# Tuning a minibinder against an Aquiflexum RelE/ParE toxin

The target was a type II toxin-antitoxin system RelE/ParE family toxin from Aquiflexum: MKFHVFWTKEAEVSLGEIILYLEKEWSEKEIVNFLDRIEKVIALIKMSPELFPLSPTKGVRKAVIKKHSSLYYKIDKNQIIILSIRSNSKGPKNFPY

The starting design was a helical minibinder of 84 residues: MDKKIEAFLKDLAKQLIKHAKENGGEKNTEEAHDEILEKVAEKHGVKLEGEADDSPMEIIEEDDEKYEALLDFLYELLIEEAEQ

Modelled complex:
Amino acid sequence: MKFHVFWTKEAEVSLGEIILYLEKEWSEKEIVNFLDRIEKVIALIKMSPELFPLSPTKGVRKAVIKKHSSLYYKIDKNQIIILSIRSNSKGPKNFPY
Amino acid sequence: MDKKIEAFLKDLAKQLIKHAKENGGEKNTEEAHDEILEKVAEKHGVKLEGEADDSPMEIIEEDDEKYEALLDFLYELLIEEAEQ
């Protein structure tokens, strides 16, 4: 089955907020690395949509992007819907989260 | 990279893809994921808590660059497994 990826408005806004934060506090190299990881994670999700574990929110899956940020998505038929990208202060409890 | 850690990550990638394919996505909960992680870590003699020199957990707590390198390696392995 071929999957199509859609970004919600919330996902676009949350990504933008993280990029703005990274521009203030981090180098351009770190921003590029973050974006490259997002692309890699999305490619993984398209190849194996159910690979990443279900979060406590019903139907929503969580994929670690960086130690302190995760991408949340759901699957609706042949669509992968990116819901948000969220930061957390503690990072994952167990590797590889 | 330590060869024990490398073997652990290679096996982990295989088991995660296998679990996702065989058990359906509804059973791939955070709890099931943690159980797979623990079983594979025990199999390879890897400690997940933060004081062993070769523990992924210690790396997570002390060195973001090492964590990100291990995560990159794991995601490349997962891509390889998913392509099969």
């Amino acid at each position: 089955m071929k999957f199509h990826v859609f970004w919600t408005k919330e996902a676009e806004v949350s990504l933008g907020e993280i990029i703005l934060y990274l521009e203030k506090e981090w180098s351009e190299k770190e921003i590029v690395n973050f974006l490259d990881r997002i692309e890699k994670v999305i490619a993984l999700i398209k190849m194996s949509p159910e690979l990443f574990p279900l979060s406590p929110t019903k139907g929503v899956r969580k994929a670690v992007i960086k130690k302190h940020s995760s991408l949340y998505y759901k699957i609706d038929k042949n669509q992968i819907i990116i819901l948000s990208i969220r930061s957390n202060s503690k990072g994952p409890k167990n590797f590889p989260y | 990279m330590d060869k024990k850690i490398e073997a652990f990550l290679k096996d982990l990638a295989k088991q995660l893809i296998k679990h996702a394919k065989e058990n359906g996505g509804e059973k791939n909960t955070e709890e099931a994921h943690d159980e797979i992680l623990e079983k594979v870590a025990e199999k390879h003699g890897v400690k997940l808590e933060g004081e062993a020199d070769d523990s992924p957990m210690e790396i997570i707590e002390e060195d973001d660059e090492k964590y990100e390198a291990l995560l990159d390696f794991l995601y490349e392995l997962l891509i390889e497994e998913a392509e099969q």

The site included a target helix carrying basic Arg37 and Lys40 alongside nonpolar Val41, Leu44 and Met47. It extended over the target's loop from Glu50 to Leu54, a basic stretch from Arg61 to Lys67, and the tail around Phe95. The binder's fourth helix made much of the contact, while its second helix and the preceding loop met the target's loop.

All structures and binding outcomes described here were computed, and none was measured. Each mutant carried one change to the running best, which was initially the starting design.

## 1. Glu76Lys

Glu76, in the binder's fourth helix, formed a salt bridge with target Lys40. The predicted effect of Glu76Lys on binding was neutral, and it was not kept. The lysine found no lasting partner. Binder Asp72 also paired with Lys40, which may have made this bridge dispensable.

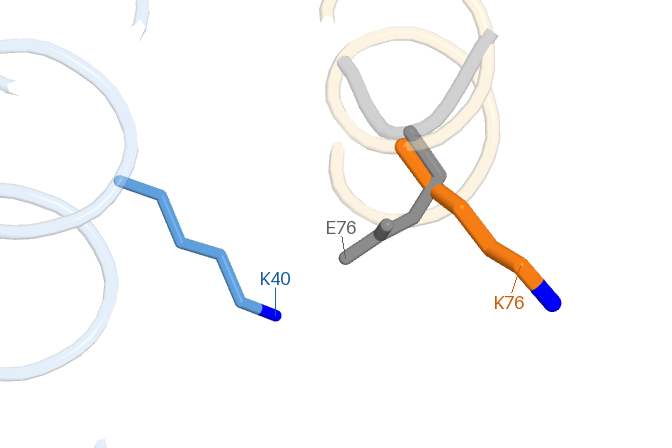
Glu76Lys near target Lys40, with the old side chain in gray, the new one in orange and target residues in blue. The close-ups each come from a single predicted structure, whose polar contacts are dashed; only those that persist from model to model count as bonds in the text.

## 2. Met57Gln

Met57, in the third helix, only grazed target Asn94 and Phe95. Relative to the running best, Met57Gln seemed to leave predicted complex formation unaffected. Glutamine made no persistent contact, and binder Leu71 lost touch with target Phe95. These contacts with the tail probably contributed little.

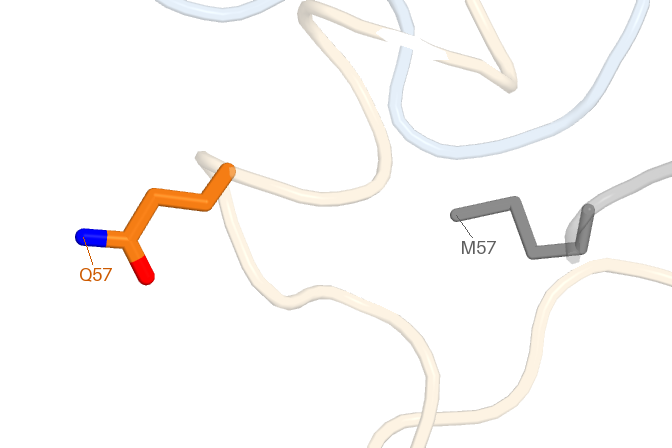
Met57Gln, with the old binder overlaid on the new pose and no target residue near enough to draw.

## 3. Glu30Ile

Glu30, in the second helix, rested against target Pro53. The Glu30Ile mutant was predicted to bind about as well as the running best. Isoleucine covered both Pro53 and Leu54 of the target, but several contacts with the target's tail disappeared. Gains and losses may have cancelled.

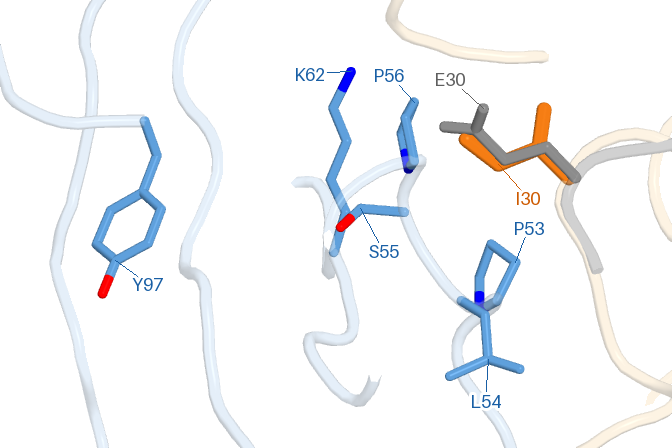
Glu30Ile among target Pro53, Leu54, Ser55, Pro56, Lys62 and Tyr97.

## 4. His33Gln

His33, also in the second helix, lay against target Pro53 and Tyr97. The predicted effect of His33Gln on binding was favorable, and this mutant became the running best.

Glutamine gave up Tyr97, stayed against Pro53 and added a hydrogen bond to the backbone of target Leu51. Elsewhere, binder Glu30 gained a salt bridge with target Lys62, and the backbone of binder Gly24 bonded to target Arg61, while some tail contacts were lost. The flexible amide probably reached a backbone group that the rigid histidine ring could not, securing the binder to the target's loop.

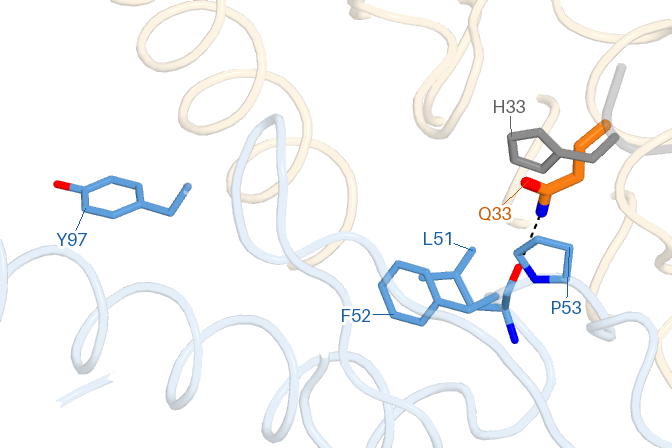
His33Gln beside target Leu51, Phe52, Pro53 and Tyr97.

## 5. Glu68Gln

Glu68, in the fourth helix, held target Arg37 through a salt bridge and a hydrogen bond from its own backbone. It also leaned on target Lys66 and bonded to the backbone of target Lys67. In the prediction, Glu68Gln disfavored complex formation, and it was dropped.

Glutamine still touched Arg37 and Lys66 and kept the bond to Lys67, but both polar links to Arg37 vanished, as did the bridge from binder Asp72 to target Lys40. Because the two side chains are so similar in shape, the missing charge was the likely cause.

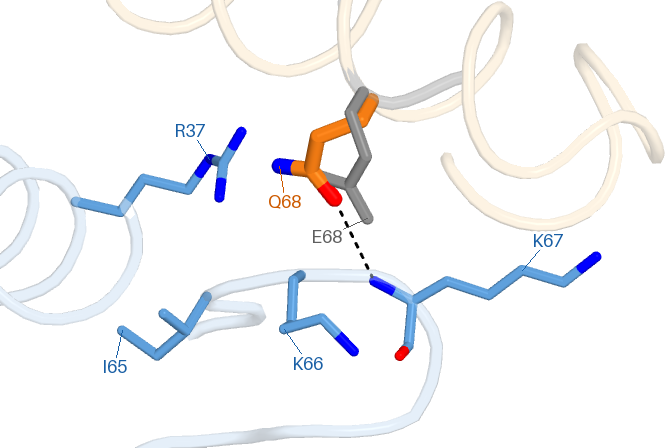
Glu68Gln beside target Arg37, Ile65, Lys66 and Lys67.

## 6. Ile59Val

Ile59, in the third helix, had no regular contact with the target. The Ile59Val mutant was computed to be neither stronger nor weaker as a binder. Valine likewise stayed clear of the target. The bond from binder Gly24 to target Arg61 disappeared without evident cost, suggesting that it was incidental.

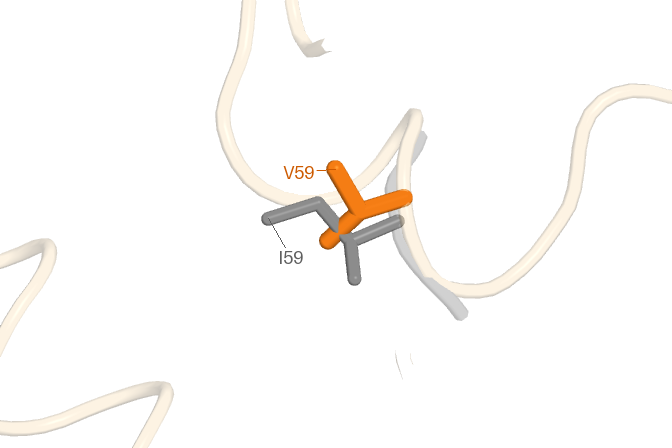
Ile59Val, with no target residue within drawing range.

## 7. Pro56Leu

Pro56, in the same helix, also lacked a stable target contact. Pro56Leu had essentially no predicted effect on binding. Leucine brushed target Phe95, while binder Gln33 and Asp34 gained hydrogen bonds to target Tyr97 and Asn94, respectively. Extra contacts with the tail apparently offered little.

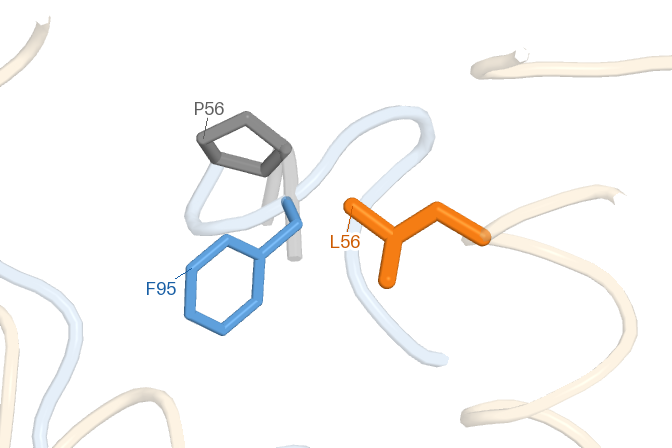
Pro56Leu near target Phe95, with the old binder superimposed on the new pose.

## 8. Leu71Ile

Leu71, in the fourth helix, lay against target Arg37. Compared with the running best, Leu71Ile left modelled complex formation about the same. Isoleucine kept that contact. Arginine has a nonpolar stem beneath its charged tip, and either branched hydrocarbon could plausibly cover it.

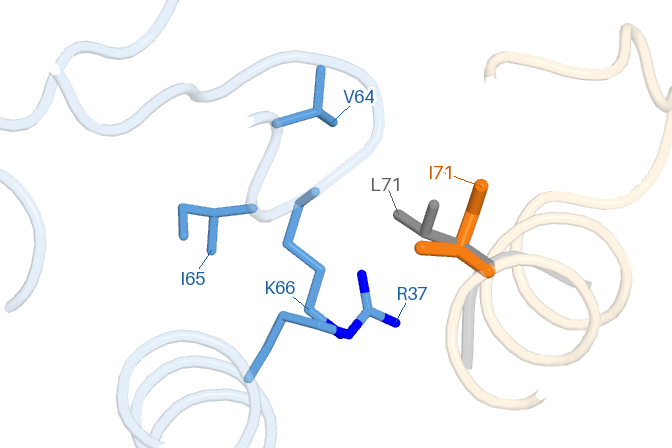
Leu71Ile beside target Arg37, Val64, Ile65 and Lys66.

## 9. Leu71Glu

This change put an acid in place of the same leucine against target Arg37. The Leu71Glu mutant was predicted to be a much weaker binder and was discarded.

Glutamate did form a salt bridge with Arg37, but binder Glu68 lost its hydrogen bonds to target Arg37 and Lys67. A partly buried charge must shed water, and this one may also have competed with Glu68. The new bridge apparently could not repay those costs.

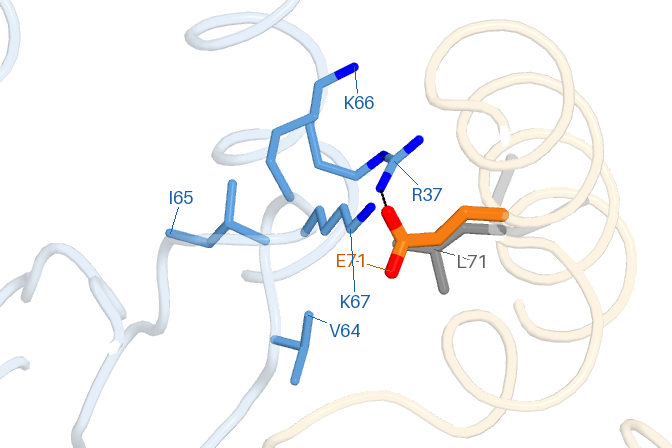
Leu71Glu among target Arg37, Val64, Ile65, Lys66 and Lys67.

## 10. Ile79Leu

Ile79, near the end of the fourth helix, touched target Lys40, Leu44 and Met47. The computed effect of Ile79Leu on binding was negligible. Leucine kept Lys40 and Leu44 and traded Met47 for target Ala43, while binder Glu83 picked up Met47. The exchange probably left a similar surface covered.

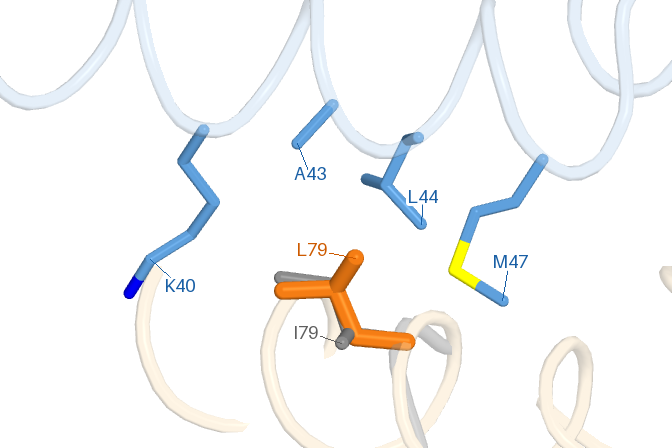
Ile79Leu against target Lys40, Ala43, Leu44 and Met47.

## 11. Glu68Ala

Here a methyl group replaced the glutamate side chain that engaged target Arg37, Lys66 and Lys67. Relative to the running best, Glu68Ala was predicted to disfavor complex formation. Alanine only just reached Arg37 and made none of the polar links. Binder Tyr67 took up contact with target Lys66, but that apparently could not replace the acid.

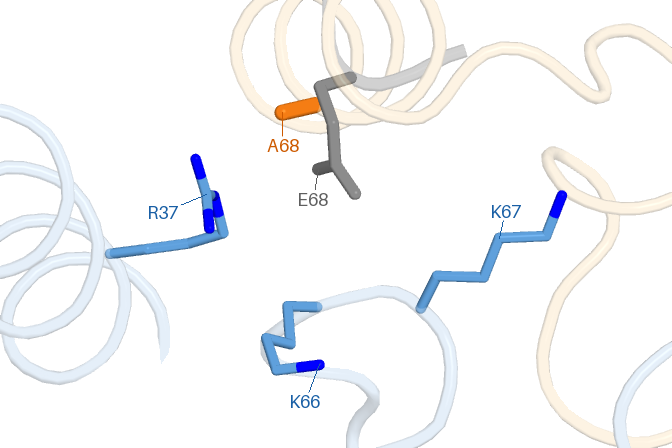
Glu68Ala near target Arg37, Lys66 and Lys67.

## 12. Leu78Asn

Leu78, in the fourth helix, sat against target Leu44 and Leu51. The Leu78Asn mutant was expected to bind about as well as the running best, so it was not carried forward.

The binder shifted on the target, bringing the asparagine against target Met47. Binder Asp53 and Asp54 gained salt bridges with target Lys90, while contacts with target Leu51 and Lys67 were lost. The new bridges may have offset the lost nonpolar packing.

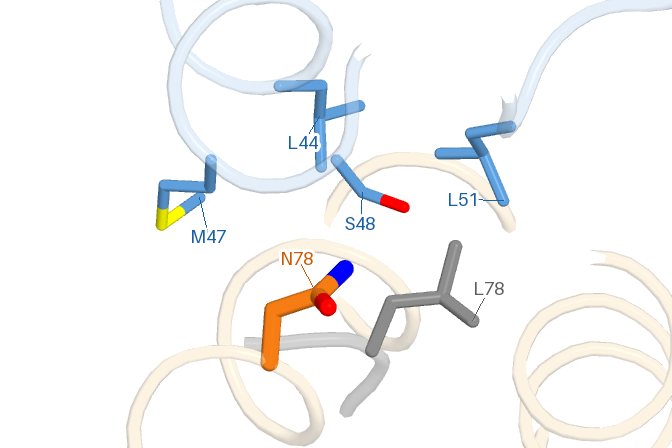
Leu78Asn near target Leu44, Met47, Ser48 and Leu51, with the old binder overlaid on the new pose.

## 13. Ile17Tyr

Ile17, in the first helix, made contact with target Leu51. The predicted effect of Ile17Tyr on binding was neutral. The larger ring only skimmed target Ser48 and Leu51, and binder Asp53 gained a bridge to target Lys90. Close packing at position 17 seemed unnecessary.

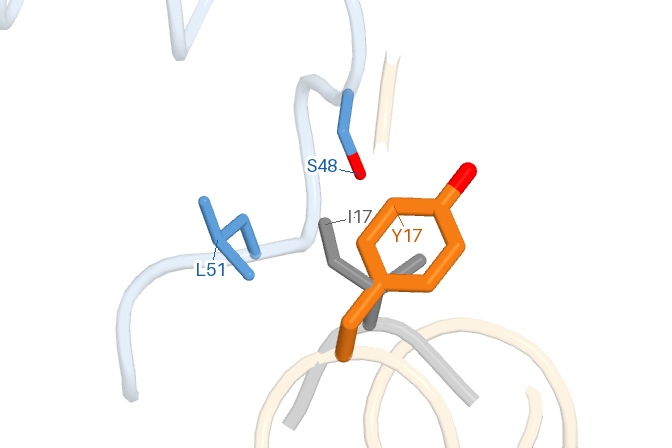
Ile17Tyr beside target Ser48 and Leu51.

## 14. Thr29Val

Thr29, in the loop before the second helix, lightly touched target Pro53 and Leu54. As modelled, Thr29Val disfavored complex formation, and it was set aside. Valine packed against Leu54, so the contacts did not explain the decline. Threonine's hydroxyl can cap the start of a helix, and its loss may have unsettled the binder beside Asn28, which bonded to the target's loop.

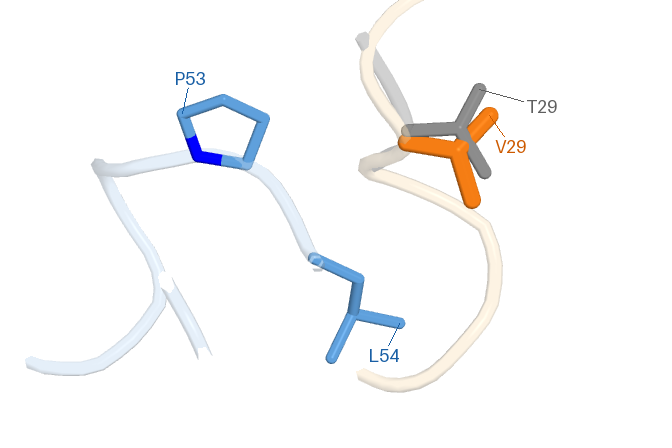
Thr29Val next to target Pro53 and Leu54.

## 15. Glu68Met

This change placed a long nonpolar side chain where glutamate met target Arg37, Lys66 and Lys67. The Glu68Met mutant was computed to be a far weaker binder than the running best.

Methionine lay against Arg37 and Lys66 without any polar bond, and binder Asp72 lost its bridge to target Lys40. Glutamine, alanine and methionine all lacked the negative charge, which probably explained their shared decline. Methionine may have fared worst because it also crowded charged groups with hydrophobic bulk.

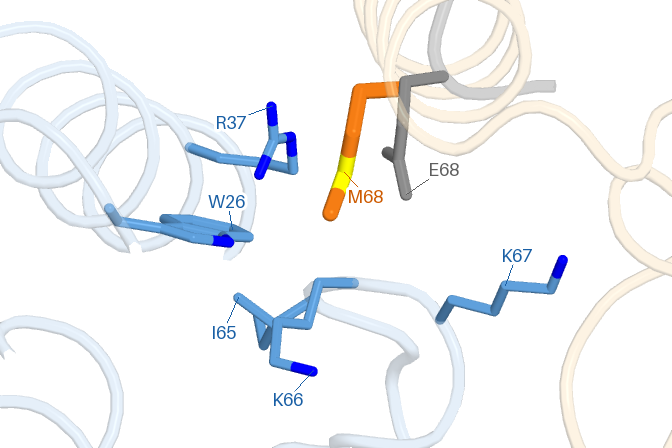
Glu68Met among target Trp26, Arg37, Ile65, Lys66 and Lys67.

## 16. Ile79Lys

Lysine replaced the isoleucine that contacted target Lys40, Leu44 and Met47. The effect of Ile79Lys on predicted binding was favorable, and it joined His33Gln in the running best.

The lysine itself scarcely reached Met47, but the binder settled into a different pose. Binder Asp53, Asp54 and Glu58 formed salt bridges with target Lys90, and binder Leu71 now nestled among target Arg37, Lys40, Leu44 and Phe52. The contact between binder Ile17 and target Leu51 was lost, as was the bridge from binder Asp64 to target Lys67.

Unlike leucine, lysine probably suited the old nonpolar spot poorly and encouraged the move. Leu78Asn had also shifted the binder toward Lys90 without a predicted gain, so the benefit likely came from the new arrangement as a whole.

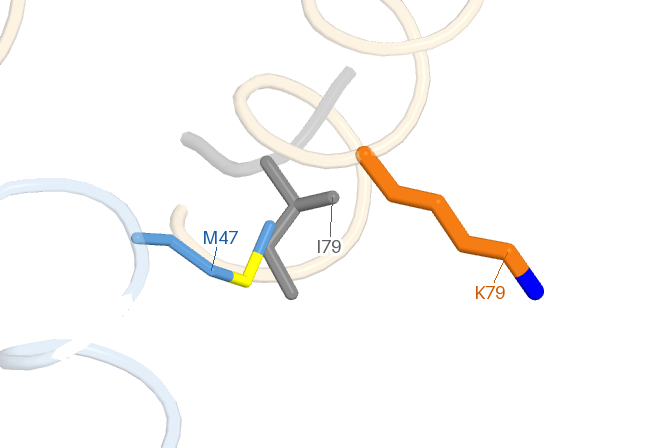
Ile79Lys near target Met47, with the old binder superimposed on the new pose.

## 17. Glu61Thr

In the new pose, Glu61 of the third helix rested on target Val64. Against the running best, Glu61Thr seemed to leave predicted complex formation unchanged, and it was not adopted. Threonine kept the contact and nothing else altered, suggesting that this spot needed no charge.

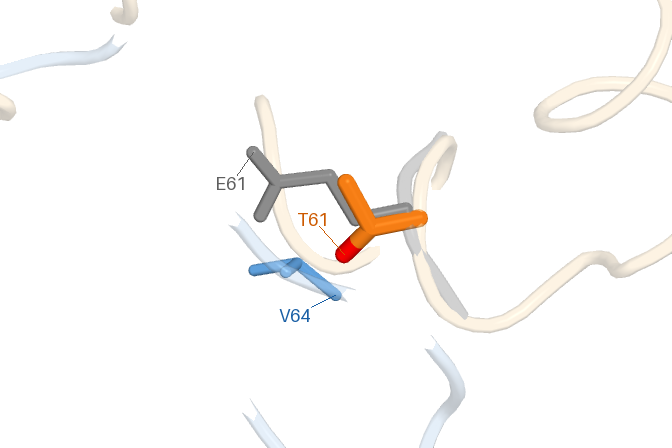
Glu61Thr against target Val64.

## 18. Leu71Asp

Leu71 now occupied the patch formed by target Arg37, Lys40, Leu44 and Phe52. The Leu71Asp mutant was predicted to bind far more weakly and was rejected.

Aspartate bridged to Arg37 but gave up the packing. The binder moved again, and its bridges to target Lys90 disappeared. As with glutamate, pairing with the arginine apparently could not substitute for a hydrophobic side chain.

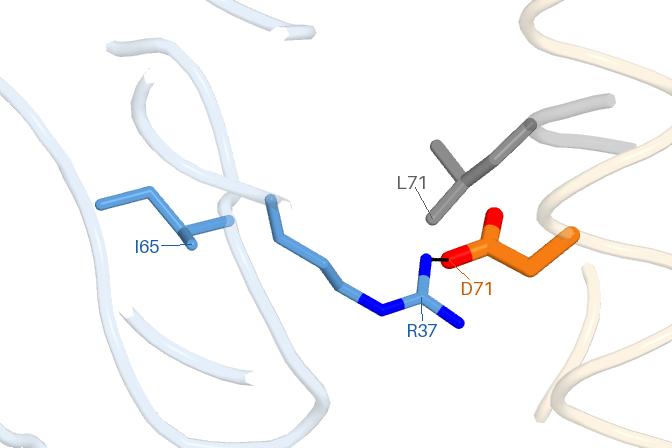
Leu71Asp near target Arg37 and Ile65, with the old binder overlaid on the new pose.

## The resulting design

The best design overall carried His33Gln+Ile79Lys: MDKKIEAFLKDLAKQLIKHAKENGGEKNTEEAQDEILEKVAEKHGVKLEGEADDSPMEIIEEDDEKYEALLDFLYELLKEEAEQ

It was predicted to bind far better than the starting design, and its interface was modelled with confidence.

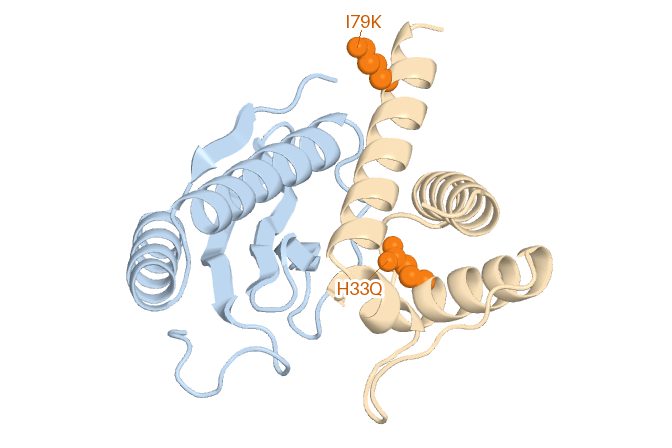
The final complex, with the target in pale blue, the binder in pale orange and the side chains that differ from the start as orange spheres.

## What this target wants from a binder

The predictions favored a hydrophobic core bordered by acids. Binder position 71 needed a nonpolar side chain, with leucine covering target Arg37, Lys40, Leu44 and Phe52 in the final pose. Binder Leu74, Tyr75 and Leu78 extended that packing over target Leu44, Met47 and Leu51. Position 68 favored glutamate, which ultimately bridged target Arg37 and Lys40. Binder Asp64 and Asp72 joined it along this basic surface, and binder Asp53, Asp54 and Glu58 surrounded target Lys90, although these other acids were never varied.

At the target's loop, the predictions favored polar side chains that reach the backbone, as binder Gln33 and Asn28 did, with threonine retained at position 29. Lysine was preferred at position 79, probably for the pose it allowed. The changes to avoid were an acid at 71, loss of the acid at 68, and valine at 29. Extra contacts with the target's tail brought no predicted benefit, and a new salt bridge was a poor trade for core packing.